A binder for this site on 6-pyruvoyl tetrahydrobiopterin synthase has to cover a largely helical surface where aromatic and aliphatic side chains lie among charged ones. Burying the oily groups is favorable, but any polar group stripped of water in the process needs a new partner.

Target sequence: MFTLEKRFTFEASHCLHHHDSKCNRLHGHSYALVVEVTAEQLVLDGPKRGMVMDFDDITTYVRPLLVDYLDHHHLNDTLGTDSPTAEFIAYWAYKYLQAHLPHLSAVTVEETPTTRATYRPRPGARVLPNEGEDGHAATLR

The starting minibinder, 78 residues long: QNERPYPDEEMFEFAVLVMKHLAKQVNKGPLSEKERKRLLARAKRDAVMLPYFEKFPDDPEGQRMLETFKKVMEKLKQ

Structure prediction before any mutation:
């Protein structure tokens, strides 16, 4: 199994709400976004032979996420949350990228040089029995 | 028995946010040719979100987002 990682940096602001739902303190951070792609084998033929994936392809799909949502943005607004923690940002970024980037396996957000949060979905872990009648009223399905 | 491998409602709400953000970028003002091409490419990538709206055909928010995407594409292709 082969793994590629590409690291991107961005500057963003956020506010974590506490007791009264007001912005307790506006924070700015230099973040890193690390995108991980995993495959069982290399490309066998063609101009990309010997690669899992072209790093330029990773950049092509990640750049819109950075430009439009992350870099130089206020994350509470662009991500639609009162709590844009490193964990939330990683989860949000994964949801955005999974539909575009083949073989996406994880997204990591580094909020400081010594702290990081990784979202790595487990295959099948999100499969819940649809009890149907039990949960349907609580959802807008 | 149907299983739900992922919360469709969560992906629906996420898709709404993506489409609203796309529309906001397209409607900021006059677009240069470079900006139009970039946004057209983004809109084509964001089209992967449209099936989440179709999973809830009776939800008026989903219908609004499908119409919004149509108008966005019309503007970007001119």
């Amino acid at each position: 199994m082969f793994t590629l990682e590409k690291r991107f940096t961005f500057e963003a602001s956020h506010c974590l709400h506490h007791h009264d739902s007001k912005c307790n303190r506006l924070h700015g951070h230099s973040y890193a976004l690390v995108v991980e792609v995993t495959a069982e084998q290399l490309v066998l033929d063609g101009p990309k032979r010997g690669m899992v994936m072209d790093f330029d392809d990773i950049t092509t799909y990640v750049r819109p996420l950075l430009v439009d949502y992350l870099d130089h943005h206020h994350l509470n607004d662009t991500l639609g949350t009162d709590s844009p923690t490193a964990e939330f940002i990683a989860y949000w970024a994964y949801k955005y990228l999974q539909a575009h980037l083949p073989h996406l396996s994880a997204v990591t957000v580094e909020e400081t040089p010594t702290t990081r949060a990784t979202y790595r979905p487990r295959p099948g872990a999100r499969v819940l029995p649809n009890e149907g009648e039990d949960g349907h009223a609580a959802t807008l399905r | 028995q149907n299983e739900r491998p992922y919360p469709d409602e969560e992906m629906f709400e996420f898709a709404v946010l993506v489409m609203k953000h796309l529309a906001k970028q397209v409607n900021k003002g006059p677009l240069s040719e470079k900006e139009r091409k970039r946004l057209l490419a983004r809109a084509k990538r964001d089209a992967v979100m449209l099936p989440y709206f179709e999973k809830f055909p009776d939800d008026p928010e989903g219908q609004r987002m499908l119409e919004t995407f149509k108008k966005v594409m019309e503007k970007l292709k001119q």

The structures and the effects on binding are all computational predictions, not measured in any experiment. Each mutant is made from the parent, the best design so far, and judged against it. Substitutions are always in the binder.

P7K+F14W is expected to hurt badly. The binder's P7 is a loop residue with no lasting contact, whereas its F14, in helix 1, lies against target W92, K95 and Y96. The mutant cannot be placed reliably on the target. The larger indole may not fit there, but losing the proline's rigidity could also matter.

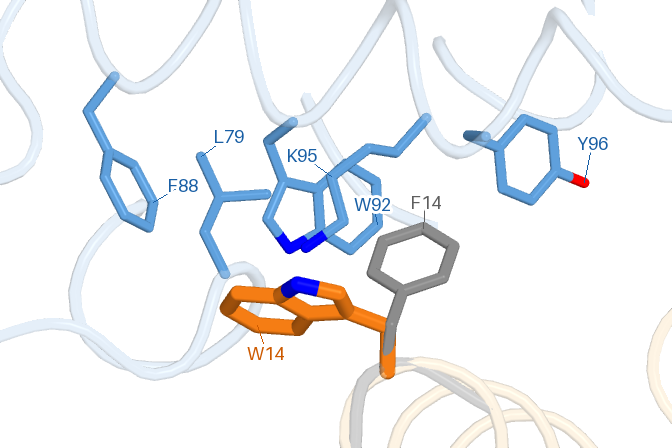
F14W overlaid on the parent's pose, with the old side chain gray, the new one orange, and target L79, F88, W92, K95 and Y96 blue. Dashes in these pictures mark polar contacts in a single prediction; the discussion ignores those that don't recur across predictions.

H21E+R42N is also expected to hurt a great deal. In the parent, H21 of helix 1 rests on target Y69, while R42 of helix 2 forms a salt bridge with target D68 and a hydrogen bond with Y69. No dependable complex emerges for the mutant. Adding an acid and removing a base near D68 may be electrostatically unfavorable, though the two effects cannot be separated.

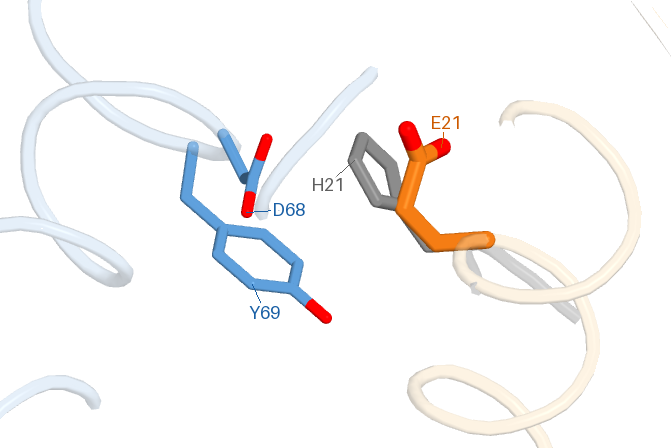
H21E overlaid on the parent's pose, near target D68 and Y69.

For P5Y+H21I, little change is expected. The binder's loop residue P5 only grazes target V127, and the tyrosine meets target P121 instead. Isoleucine at 21 leaves target Y69 for T78, L79 and G80. The binder shifts, its R42 and D46 gaining contacts with target Y69 as its L17 loses target W92. Gains and losses plausibly cancel, and the parent stays.

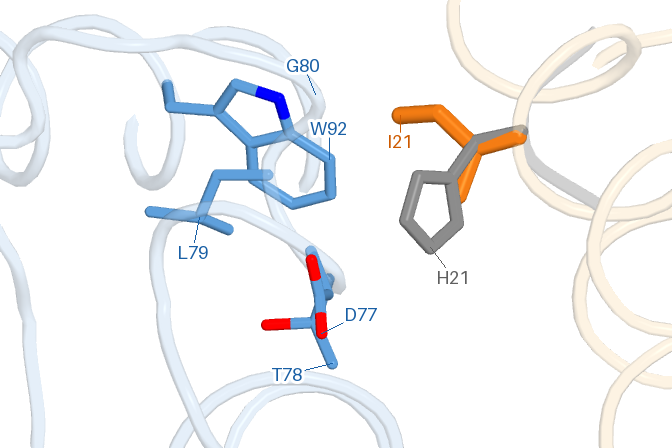
H21I with the parent overlaid on the new pose, beside target D77, T78, L79, G80 and W92.

P5D is expected to make no real difference. The aspartate gives up proline's faint touch on target V127 and finds no regular partner, and the binder moves. In this parent, position 5 seems to have little to lose.

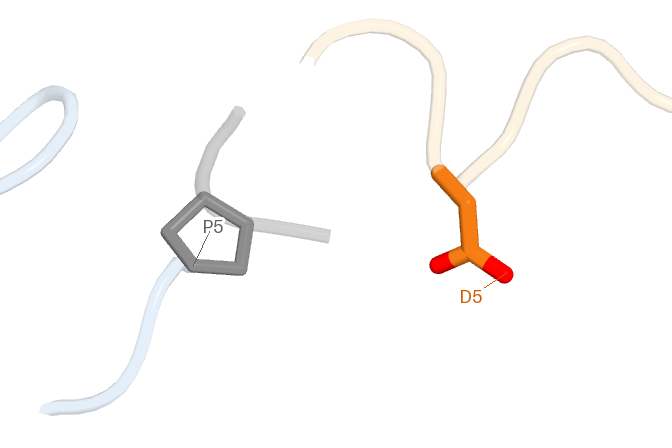
P5D with the parent overlaid on the new pose, and no target residue near enough to draw.

M49F, in helix 2, is expected to help. Methionine only brushes target Y96, whereas phenylalanine settles against both Y96 and A99. A flat, rigid ring probably covers this nonpolar patch better than a flexible chain can. The mutant becomes the parent.

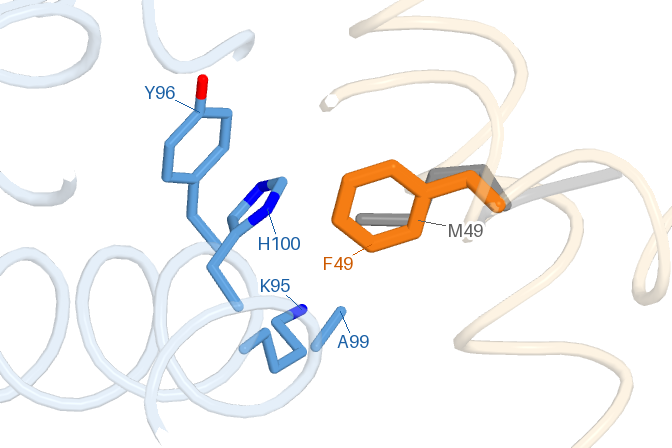
M49F beside target K95, Y96, A99 and H100.

H21I+R45N is expected to hurt severely. The parent's H21 contacts target Y69 and its R45, in helix 2, lies on target P64; the mutant has no trustworthy placement. Since H21I is tolerated alongside P5Y, suspicion falls on shortening the arginine, although the backgrounds differ.

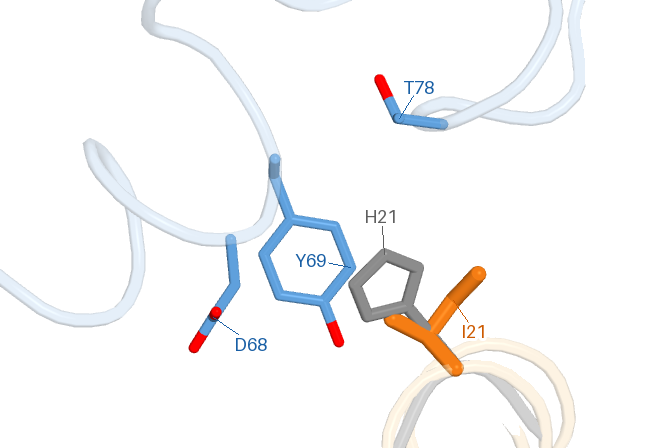
H21I overlaid on the parent's pose, near target D68, Y69 and T78.

On its own, F14Q is expected to hurt greatly. It removes the ring that spans target W92, K95 and Y96, and the binder no longer adopts a well-defined position. A polar amide is presumably a poor match for aromatic side chains and the hydrocarbon stem of a lysine.

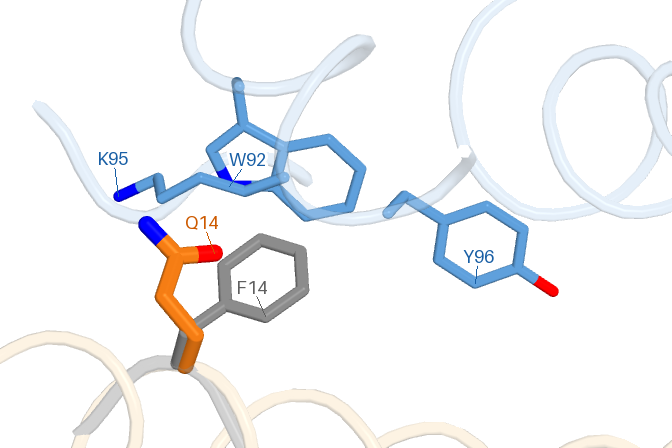
F14Q overlaid on the parent's pose, against target W92, K95 and Y96.

R4N+Y6F, in the loop before helix 1, is expected to help. Neither original residue holds a steady contact. The asparagine just reaches target Q98, while the phenylalanine nestles among target Y91, Y94, K95, Q98 and Y119. Elsewhere, binder H21 loses target Y69. Without its hydroxyl the ring may be easier to bury, but neither substitution is tested alone. Both are carried forward.

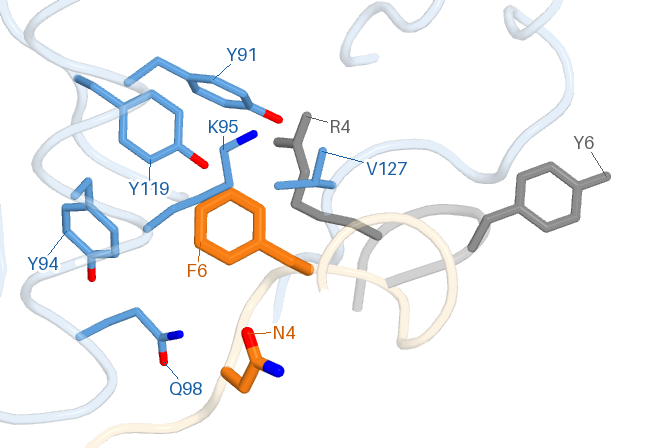
R4N+Y6F with the parent overlaid on the new pose, among target Y91, Y94, K95, Q98, Y119 and V127.

E10F, in helix 1, is expected to hurt substantially. The glutamate hydrogen-bonds to target Y91 and lies along target K95, pairing with its charge. Phenylalanine can supply neither polar interaction, which may be why no convincing complex is found, despite the aromatic neighborhood.

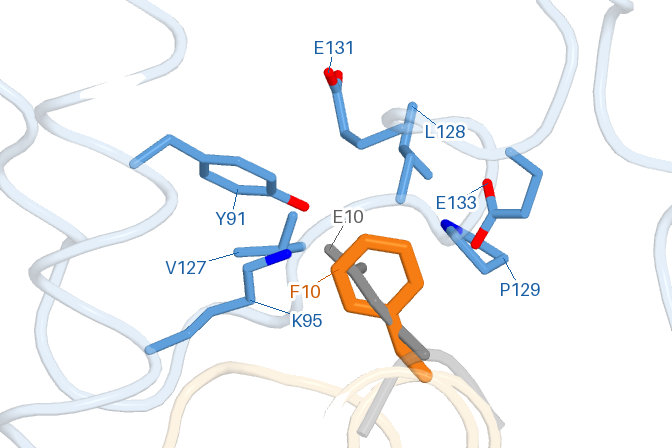
E10F with target Y91, K95, V127 and P129 among its neighbors.

H21Y is expected to leave binding about where it is. Histidine in this parent touches target T78, and tyrosine extends to Y69 and D77 as well. Binder R42 trades its hydrogen bond to target Y69 for a salt bridge with target D68, and binder D46 gains a hydrogen bond to target Y96. The wider footprint brings no clear advantage, so histidine stays.

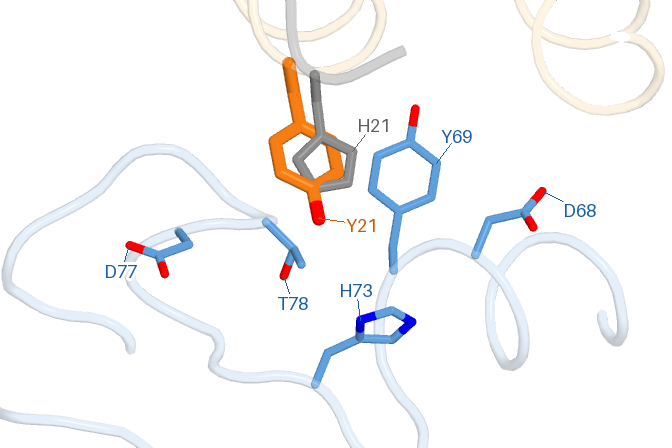
H21Y beside target D68, Y69, H73, D77 and T78.

Together, F14V+L17H are expected to hurt sharply. Valine keeps target K95 but loses W92 and Y96. One helical turn along, histidine retains leucine's contact with target W92, adds T78 and L79, and hydrogen-bonds to the T78 backbone. Binder V18 and F49 pick up target Y96 and H100, respectively, while binder E10 no longer lies along K95. In light of F14Q, the missing ring is the likelier cause.

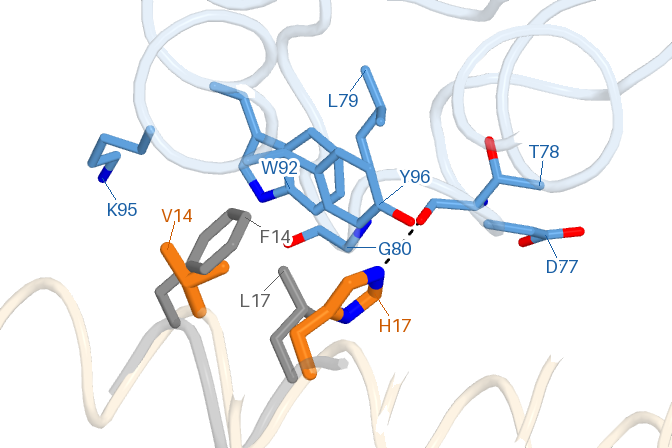
F14V+L17H with target T78, L79, W92, K95 and Y96.

F6V+R42E is expected to hurt. Valine still meets target Y94, K95 and Q98, and makes a backbone hydrogen bond with Q98, but falls short of Y91 and Y119. Glutamate at 42 loses the hydrogen bond to target Y69 and sets a negative charge beside target D68. The binder shifts, its P5 leaving target Y94 and P121 as its N4 takes up P121. Both poorer filling and charge repulsion could contribute.

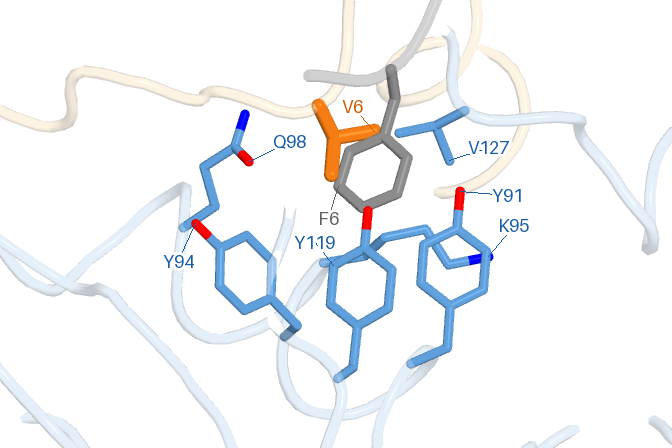
F6V among target Y91, Y94, K95, Q98, Y119 and V127.

N2L+E10G is expected to hurt heavily. The binder's loop residue N2 hydrogen-bonds to the target backbone at L101, H103 and L104 and touches P102. Leucine, whose side chain cannot make such bonds, rests on target P123 in an altered pose. Glycine abandons E10's links to target Y91 and K95 and may also loosen helix 1. Either substitution could account for the result.

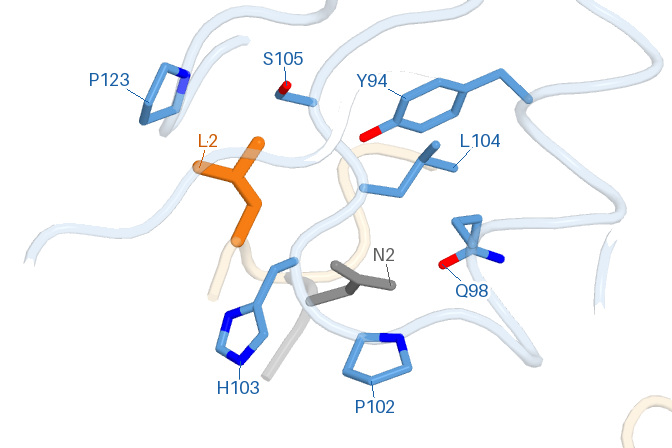
N2L near target P102, H103, L104 and P123.

L17V+R42Q is expected to help. Position 17 moves from target W92 to L79 and G80, and binder V18 takes over W92. Glutamine stays against target D68 without bringing a like charge, though it lacks arginine's hydrogen bond to target Y69. Binder H21 regains Y69 and hydrogen-bonds to the D68 backbone. The smaller side chains may let the helices seat more closely, but the credit cannot be divided. This is the new parent.

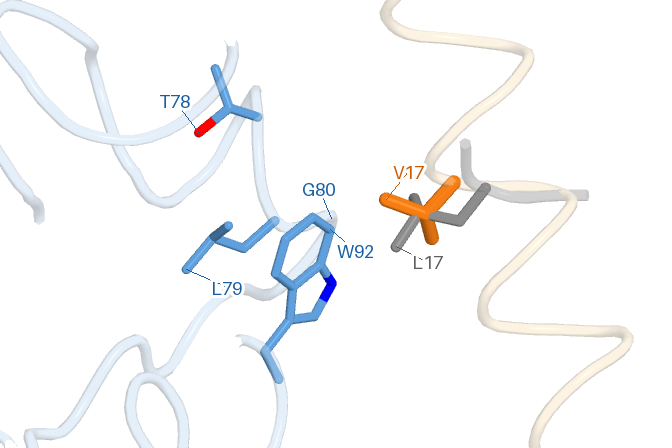
L17V beside target T78, L79, G80 and W92.

M11F+D46F is expected to hurt considerably. In helix 1, phenylalanine keeps methionine's contact with target K95 and adds Q98. In helix 2, the aspartate's hydrogen bonds to target Y69 and Y96 give way to a ring with no stable partner. Binder V17 also loses target G80. The likeliest cost is removing a carboxylate that suits the tyrosine hydroxyls, though M11F may share the blame.

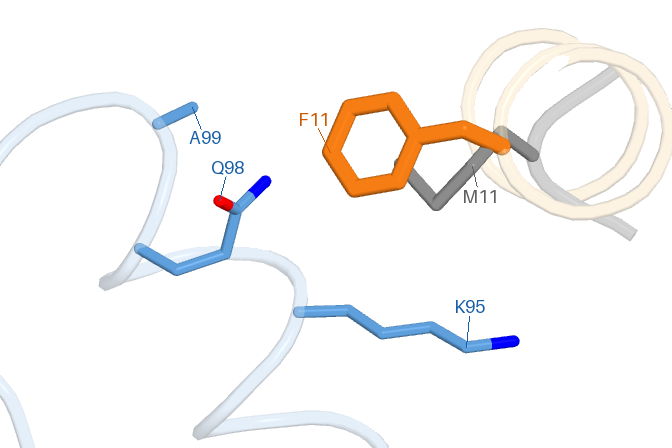
M11F beside target K95, Q98 and A99.

F14N+H21R is expected to hurt badly. Asparagine touches target W92 and hydrogen-bonds to it and to the target's L79 backbone, but gives up K95 and Y96. Arginine preserves histidine's contacts with target T78 and the D68 backbone while losing Y69, and the binder is displaced. As F14Q suggests, an amide seems unable to stand in for the ring, even when it finds partners.

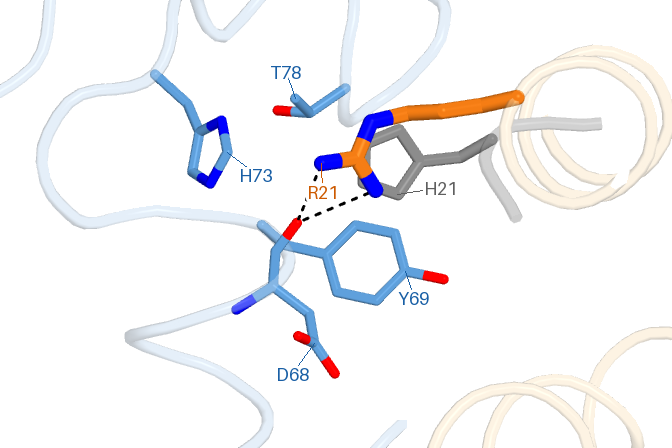
H21R near target D68, Y69, H73 and T78.

R45P is expected to hurt severely. The arginine lies on target P64 and forms a salt bridge with D68; proline meets target H100 instead, in a changed pose that separates binder P5 from target P121. Proline lacks arginine's reach and charge, as does the asparagine tried earlier, and it may also distort helix 2.

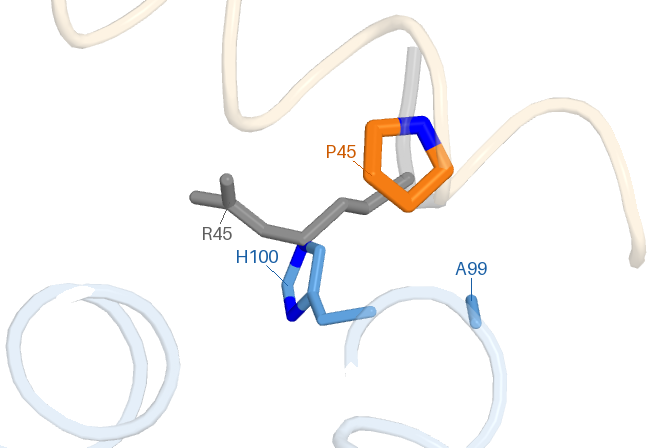
R45P with the parent overlaid on the new pose, near target A99 and H100.

The best design of the series carries R4N+Y6F+L17V+R42Q+M49F. Together these substitutions are expected to help greatly relative to the start, and the interface is modeled with confidence.

Its sequence: QNENPFPDEEMFEFAVVVMKHLAKQVNKGPLSEKERKRLLAQAKRDAVFLPYFEKFPDDPEGQRMLETFKKVMEKLKQ

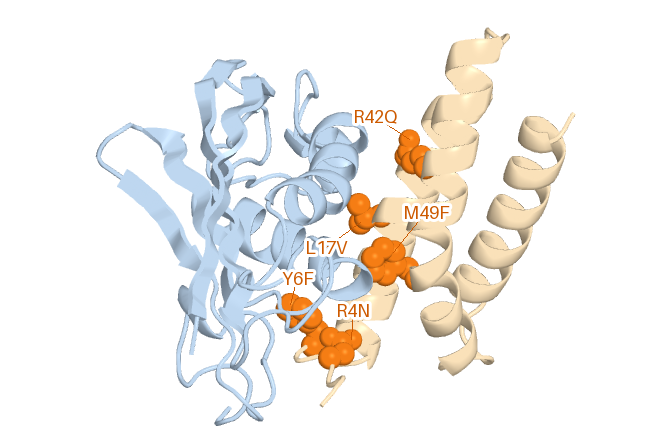
The whole final complex, with the target pale blue, the binder pale orange, and side chains that differ from the start as orange spheres.

The predictions favor a binder that lays phenylalanines against this target's aromatic surface: F6 among target Y91, Y94, K95 and Y119, F14 across W92, K95 and Y96, and F49 on Y96 and A99. Single substitutions support positions 14 and 49, while the case for 6 rests on paired ones. Around these rings they favor matched polar groups: binder E10 for target Y91 and K95, a long, positive R45 for target P64 and D68, and probably D46 for target Y69 and Y96. Valine at 17 and glutamine at 42 are favored as a pair, and binder positions 5 and 21 tolerate some changes in the parents where they are tried.

The predictions argue against smaller or polar residues at binder position 14, and possibly against tryptophan there. They also disfavor proline at 45 and, on the evidence of paired substitutions, new acids near target D68. An aromatic ring is expected to pay where it covers an underused nonpolar patch, and to cost where it displaces a carboxylate that already has partners.